# Mutating a minibinder against a DUF6285 protein

The target is a DUF6285 domain-containing protein from Azospirillaceae, possibly a single domain of it, and the binder is a 69-residue miniprotein.

Target sequence: MTPELPDAGNLLETALNSLRTDLLPYLPDHARYTGLMVANALSIALRDLRAEPARAEMEAAMTRLIGRNDATTLCRAIQAGRFDAPDHDSALRLNLLLITKARLSINNPKALG

Starting binder: DKEELKEEALAFFEALAPDLENEEALEEAREVFEEIFDEMDVDGMTISQILRAIFSHPKMQKVLYPDEQ

Predicted starting complex, target first:
Amino acid sequence: MTPELPDAGNLLETALNSLRTDLLPYLPDHARYTGLMVANALSIALRDLRAEPARAEMEAAMTRLIGRNDATTLCRAIQAGRFDAPDHDSALRLNLLLITKARLSINNPKALG
Amino acid sequence: DKEELKEEALAFFEALAPDLENEEALEEAREVFEEIFDEMDVDGMTISQILRAIFSHPKMQKVLYPDEQ
Repeated sequence: MTPELPDAGNLLETALNSLRTDLLPYLPDHARYTGLMVANALSIALRDLRAEPARAEMEAAMTRLIGRNDATTLCRAIQAGRFDAPDHDSALRLNLLLITKARLSINNPKALG
Repeated sequence: DKEELKEEALAFFEALAPDLENEEALEEAREVFEEIFDEMDVDGMTISQILRAIFSHPKMQKVLYPDEQ
């Protein structure tokens, strides 16, 4: 199997880590604010880049369950018993796991470790 | 294991519950979830049945939809 090339997110993460570890501690005082602003910009770009796949996964999982991206409709469908049959319940659990993981990756990216 | 199921169901509940803009309301919803879940006999219940029971419970309805009382 051919190894995958580094993606943009991995490149940004490597650049951010290198900046924080190898550059920021050694900047002269007059460059320190600029260095912090660059690190902040990289962090924001990385978060945004990685949030898009998670949002797409949440939408896909919701659409598989109820045909549209609407958590309120899904909640009402659960209350109405639409997922009580065993095969429907299994689909619900699988897709809710995917939604939950995606929400965590967007809302708490620092919980990655 | 009831404790593992509780953690899973709570995560699903938080993904499905209406947006609670107030941190106090969110914490109350978690507390009510745990109160209801701890009193449930979950043997043989599916995740759909558990979520249905919790969302339908009158105490949870008051927390999530206070204007519909």

The site on the target was mostly helical, with hydrophobic side chains (Leu74, Ile78, Leu96, Leu97) alongside charged ones (Asp84 in a loop, Asp89, Arg93). From the starting binder's first helix, Glu8 formed a salt bridge with target Arg93, while Phe12 and Leu16 met the leucines. Its third helix and the preceding loop covered the target from Cys75 to Arg93.

All structures and outcomes here come from computer prediction, not from an assay. Each mutant was compared with the current lead, the best design up to that point.

## 1. Ala15→Val/Ile47→Tyr

Predicted binding rose with Ala15→Val/Ile47→Tyr. Ala15 had only grazed the target, whereas valine settled against its Ile99 and Arg103. Tyr47 kept the backbone hydrogen bond to target Asp89 and added a hydrogen bond to Arg93, which isoleucine's side chain cannot make. Either could explain the gain, and both were carried forward.

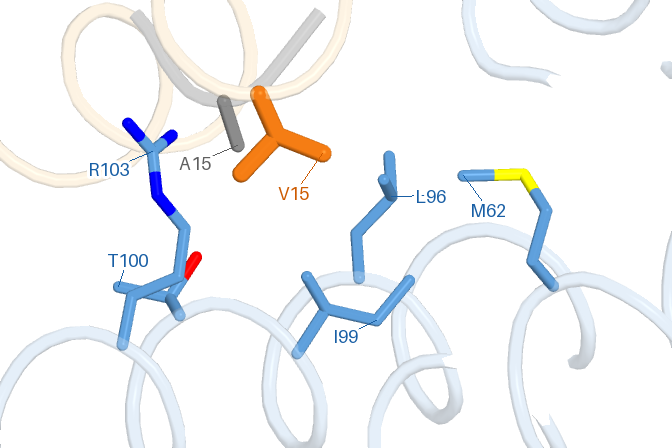
Ala15→Val near target Ile99, Thr100 and Arg103, with the old side chain in gray, the new one in orange and target residues in blue. In every panel, a dashed line is a polar contact in that particular model; the text counts only contacts that most of the models share.

## 2. Ala11→Phe/Glu14→Trp

Ala11→Phe/Glu14→Trp was predicted to be detrimental. Both rings found partners on the target: Phe11 reached Leu97, and Trp14 lay against Thr100, Arg103 and Leu104. But the binder's Phe12 shifted from Arg93 and Leu97 toward Leu74, Cys75 and Ile78, suggesting that the added bulk displaced the first helix.

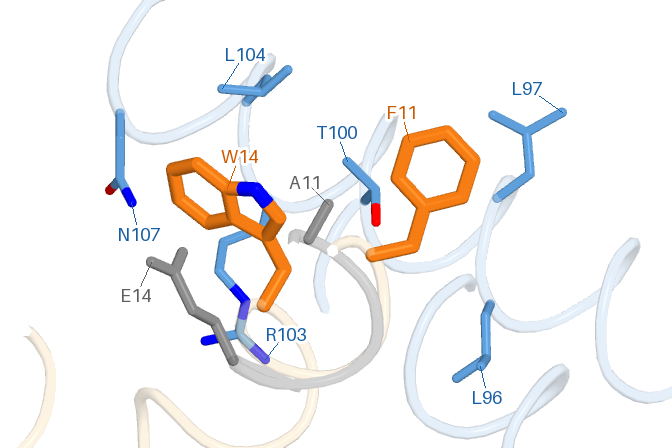
Ala11→Phe/Glu14→Trp near target Leu97, Thr100, Arg103 and Leu104.

## 3. Thr46→Arg/Tyr47→Val/Phe55→Asn

The modeled complex suggested that Thr46→Arg/Tyr47→Val/Phe55→Asn loosened binding sharply. Arg46 touched target Pro86 and Asp89 without forming a salt bridge. Val47 gave up the hydrogen bond to Arg93, and Asn55 lost the phenyl ring's contact with Cys75. Shrinking these two aromatics may have cost more than the arginine added.

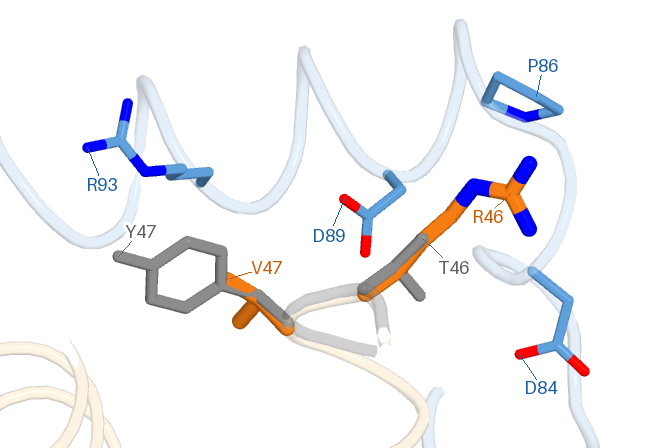
Thr46→Arg/Tyr47→Val near target Pro86, Asp89 and Arg93.

## 4. Leu16→Val/Glu68→Phe

Carrying Leu16→Val/Glu68→Phe, the binder was severely impaired in predicted binding and could not be placed reliably on the target. In the current lead, Leu16 nestled among target Leu74, Cys75, Ile78 and Leu96, and Glu68 paired with Arg76. Valine has less reach and phenylalanine cannot form a salt bridge, so either might be responsible.

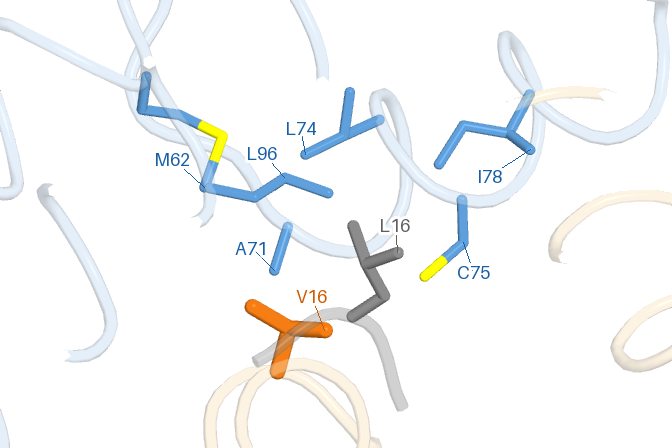
Leu16→Val near target Leu74, Cys75, Ile78 and Leu96.

## 5. Arg52→Trp/Tyr65→Phe

Arg52→Trp/Tyr65→Phe seemed, in the prediction, to hurt binding badly, again leaving no trustworthy arrangement of the complex. Arg52 had lain against target Gln79 and formed a salt bridge with Asp84, while Tyr65 only brushed the surface. Losing that charge pair is a plausible cause, though it was not tested alone.

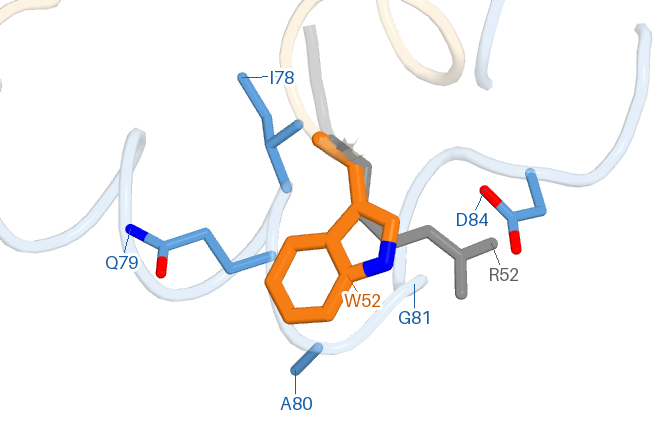
Arg52→Trp, laid onto the earlier design's pose, near target Ile78, Gln79 and Asp84.

## 6. Phe12→Tyr/Tyr47→Lys

Phe12→Tyr/Tyr47→Lys was expected to make the binder far less potent, and its position on the target was uncertain. In the old pose, tyrosine would bring a hydroxyl near the target's hydrophobic Leu96 and Leu97, and lysine a positive charge near Arg93. Both look unfavorable, but there were no dependable new contacts to confirm this.

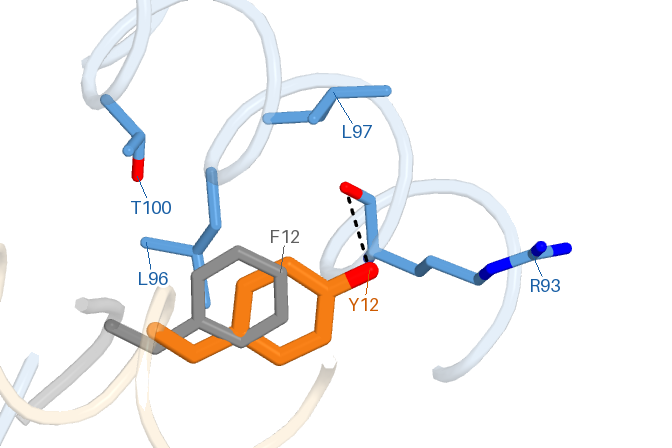
Phe12→Tyr near target Arg93, Leu96 and Leu97.

## 7. Ser48→Gly/Ser56→Asn

With Ser48→Gly/Ser56→Asn, computed binding went up. Glycine surrendered the serine's hydrogen bonds to target Phe83 and Asp89, but the binder's neighboring Thr46 and Gln49 now bonded to the backbone of Asp84, perhaps because the surfaces could sit closer. Asn56 reached the backbone of target Gln79, a residue Ser56 had hardly touched. Both mutations joined the current lead.

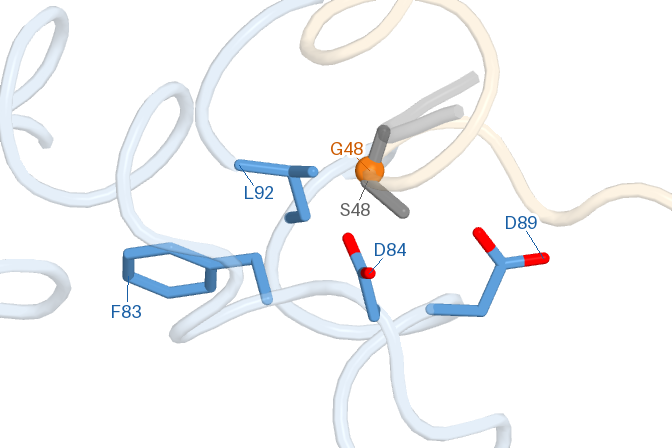
Ser48→Gly near target Phe83, Asp84, Asp89 and Leu92.

## 8. Thr46→Glu/Phe55→Ile

Thr46→Glu/Phe55→Ile was likely very harmful, according to the prediction. Glu46 lost the hydrogen bond to the target's Asp84 backbone and put a negative charge beside Asp89. Ile55 still touched target Cys75 and Gln79 and added Ile78, so the glutamate looks the likelier cause.

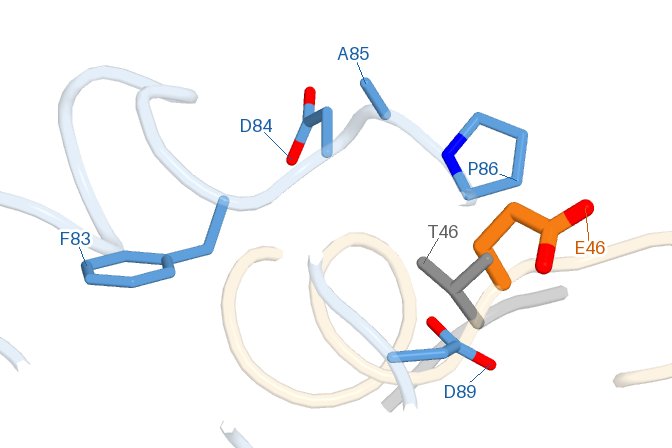
Thr46→Glu near target Asp84, Pro86 and Asp89.

## 9. Phe12→Leu/Leu16→Arg

Modeling indicated that Phe12→Leu/Leu16→Arg weakened binding greatly. Of the target's residues, Arg16 touched only Cys75, abandoning Leu74, Ile78 and Leu96. Leu12 moved into that patch and left Arg93 and Leu97. A charged side chain is probably a poor match for so hydrophobic a surface.

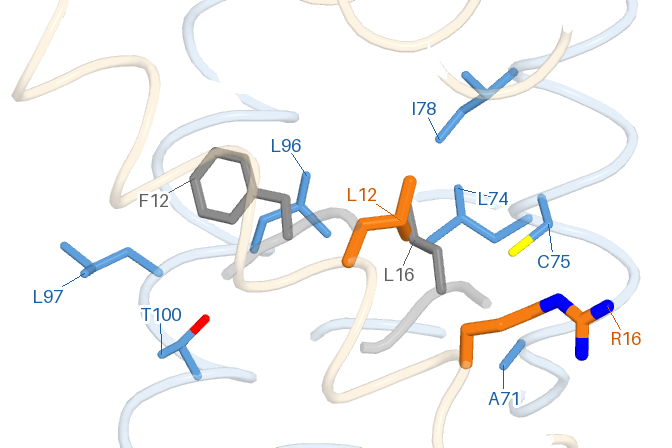
Phe12→Leu/Leu16→Arg near target Leu74, Cys75, Ile78 and Leu96.

## 10. Glu8→Trp/Leu51→Trp

With Glu8→Trp/Leu51→Trp, the binder was much worse in modeled binding. Trp8 traded the salt bridge to target Arg93 for contact with Thr100 and Lys101. Trp51 met Leu96 instead of Ile78, and the binder's Phe12 lost Arg93 and Leu97. The large rings appear to have disrupted the existing fit.

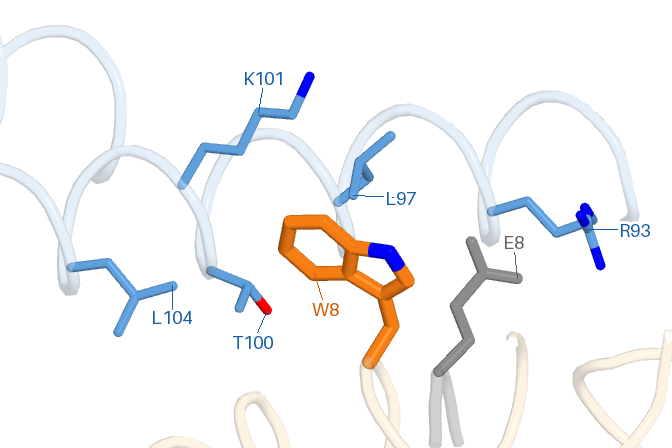
Glu8→Trp near target Arg93, Leu97, Thr100 and Lys101.

## 11. Leu16→Ile/Phe55→Arg

Leu16→Ile/Phe55→Arg looked roughly neutral for predicted binding. Ile16 moved from target Leu74, Ile78 and Leu96 to Ala71 and Cys75, while the binder's Phe12 took over Leu74 and Ile78. Arg55 preserved the contacts with Cys75 and Gln79 and hydrogen-bonded to the latter. Gains and losses may have canceled, and neither mutation was kept.

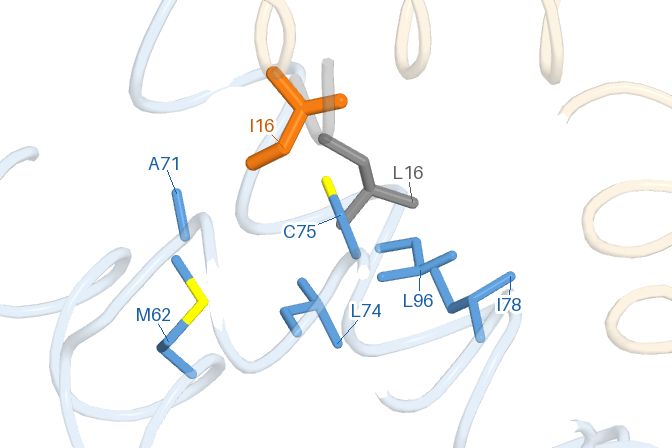
Leu16→Ile near target Ala71, Leu74, Cys75 and Ile78.

## 12. Ala11→Asn/Phe12→Trp/Val15→Leu

Ala11→Asn/Phe12→Trp/Val15→Leu left the binder far less potent in the prediction. Asn11, like alanine, only skimmed target Thr100, and Leu15 kept Ile99 while exchanging Thr100 for Arg103. Trp12 retained only Leu96, and the binder's Leu16 lost Ile78. The larger side chains may have kept the helix from seating well.

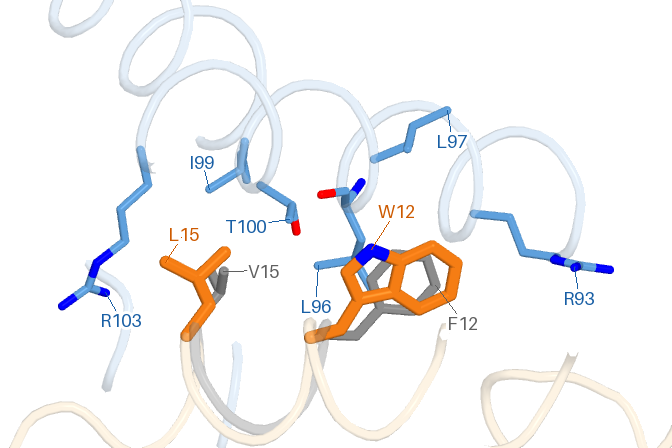
Phe12→Trp/Val15→Leu near target Leu96, Leu97, Ile99 and Arg103.

## 13. Glu8→Asp/Ala11→Leu/Tyr47→Trp

Given Glu8→Asp/Ala11→Leu/Tyr47→Trp, predicted binding rose. Leu11 rested on target Thr100, where alanine had scarcely reached. Trp47 kept the backbone hydrogen bond to Asp89 and lay against Arg93, a natural partner for a broad aromatic ring. The shorter Asp8 lost the salt bridge to Arg93, so that pairing was apparently dispensable here. All three mutations were carried forward.

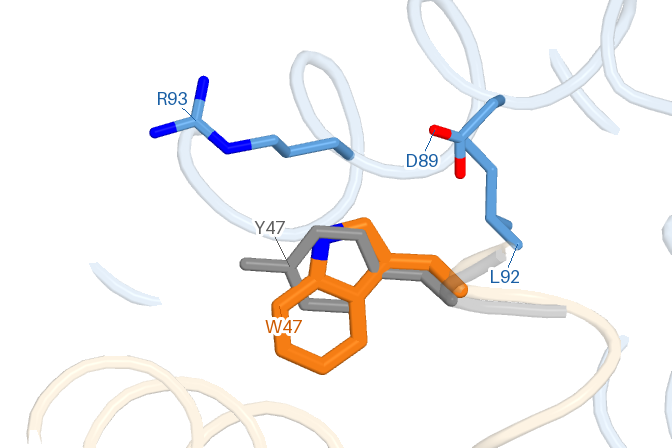
Tyr47→Trp near target Asp89, Leu92 and Arg93.

## 14. Phe12→Val/Leu51→Ala

Phe12→Val/Leu51→Ala was computed to be strongly detrimental. Val12 held target Leu96 but lost Leu97, and Ala51 was nearly out of reach of Ile78. The binder's Asp8 gained a salt bridge with Arg93, but this apparently could not offset the thinner hydrophobic contact.

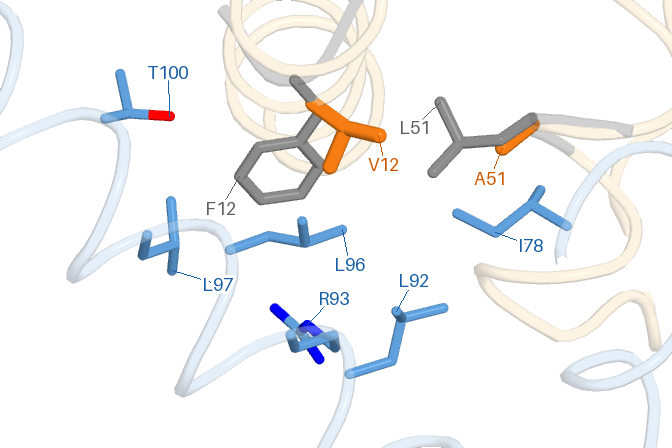
Phe12→Val/Leu51→Ala near target Ile78, Leu96 and Leu97.

## 15. Glu14→Phe/Gln49→Glu

The modeled complex suggested that Glu14→Phe/Gln49→Glu left binding about the same. Phe14 made a hydrogen bond to target Arg103 through its backbone, which needs no particular side chain. Glu49 lost the hydrogen bond to Asp84 and sat close to its negative charge, with no evident net penalty. The current lead stayed in place.

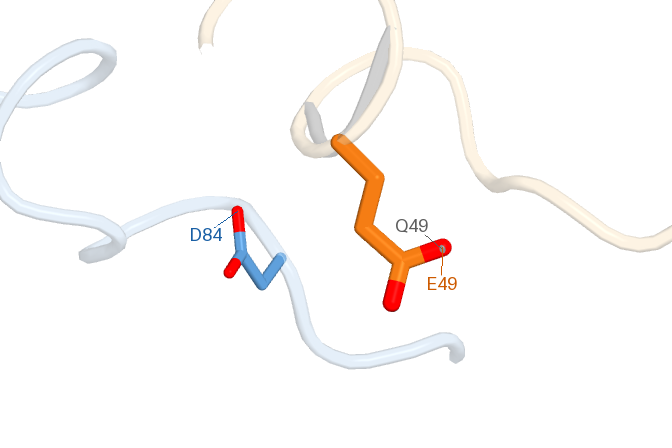
Gln49→Glu beside target Asp84.

## 16. Thr46→Ser/Trp47→Pro/Asn56→His

Carrying Thr46→Ser/Trp47→Pro/Asn56→His, the binder was predicted to bind far more weakly. Ser46 still bonded to the target's Asp84 backbone but lost Pro86 and Asp89. Proline has no backbone NH, and position 47's hydrogen bond to Asp89 disappeared. His56 reproduced the asparagine's contacts with Gln79, which points toward the other two mutations.

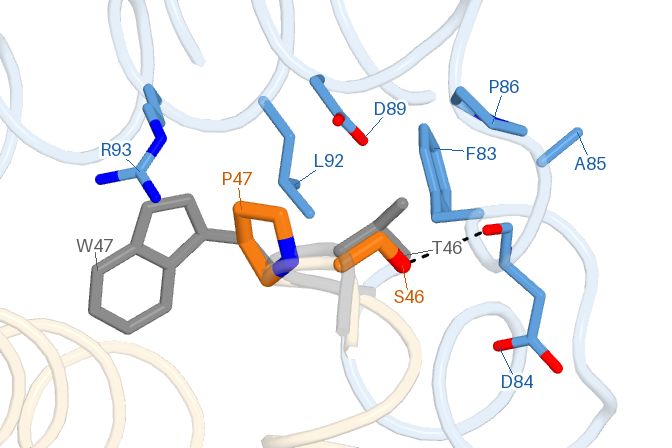
Thr46→Ser/Trp47→Pro near target Asp84, Pro86, Asp89 and Arg93.

## 17. Phe12→Ala/Leu16→Met

Phe12→Ala/Leu16→Met seemed to hurt modeled binding. Ala12 lost target Leu97, while the flexible Met16 kept Leu74, Cys75 and Ile78 and added Leu96. Methionine may have partly made up for the missing ring, since this drop was smaller than with the other Phe12 mutants.

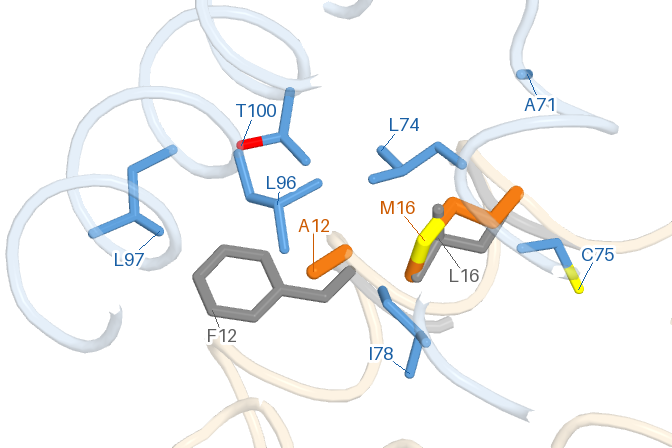
Phe12→Ala/Leu16→Met near target Leu74, Ile78, Leu96 and Leu97.

## The final design

The best design was mutant 13, which carried Glu8→Asp/Ala11→Leu/Ala15→Val/Ile47→Trp/Ser48→Gly/Ser56→Asn. Its predicted binding was far better than the starting binder's, and its interface was modeled with confidence.

Final binder: DKEELKEDALLFFEVLAPDLENEEALEEAREVFEEIFDEMDVDGMTWGQILRAIFNHPKMQKVLYPDEQ

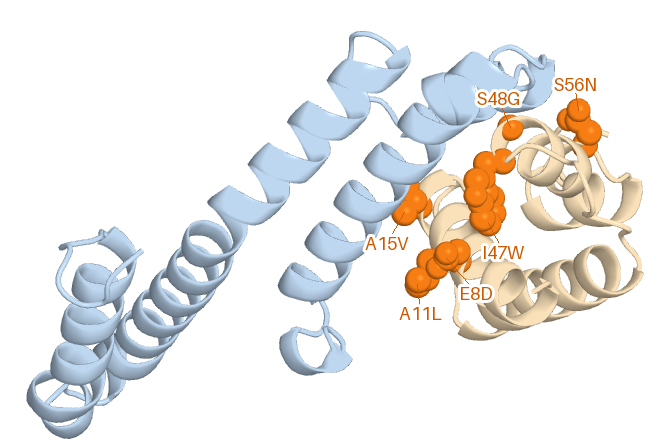
The final complex, with the target in pale blue, the binder in pale orange and side chains that differ from the start as orange spheres.

## What this target wants

Mutations always came in groups, so preferences at single positions are inferences. On the binder's first helix, the predictions favored Phe12 against target Leu96 and Leu97; every mutant that replaced it fared worse. They also favored moderately sized hydrophobic side chains around it: Leu11 on target Thr100, Val15 on Ile99, and Leu16 on Leu74, Cys75 and Ile78.

Around the third helix, they favored Thr46 by the target's Asp84 loop, an aromatic at 47 against Arg93 with its backbone free to bond to Asp89, and glycine at 48. Further along, the preferred set was Leu51 on target Ile78, Arg52 paired with Asp84, a large side chain at 55 across Cys75 and Gln79, and a hydrogen-bond donor at 56 for the Gln79 backbone.

The predictions argued against charge at 16 or 46, lysine or proline at 47, much smaller or larger residues at 51, and pairs of bulky rings crowded onto the first helix.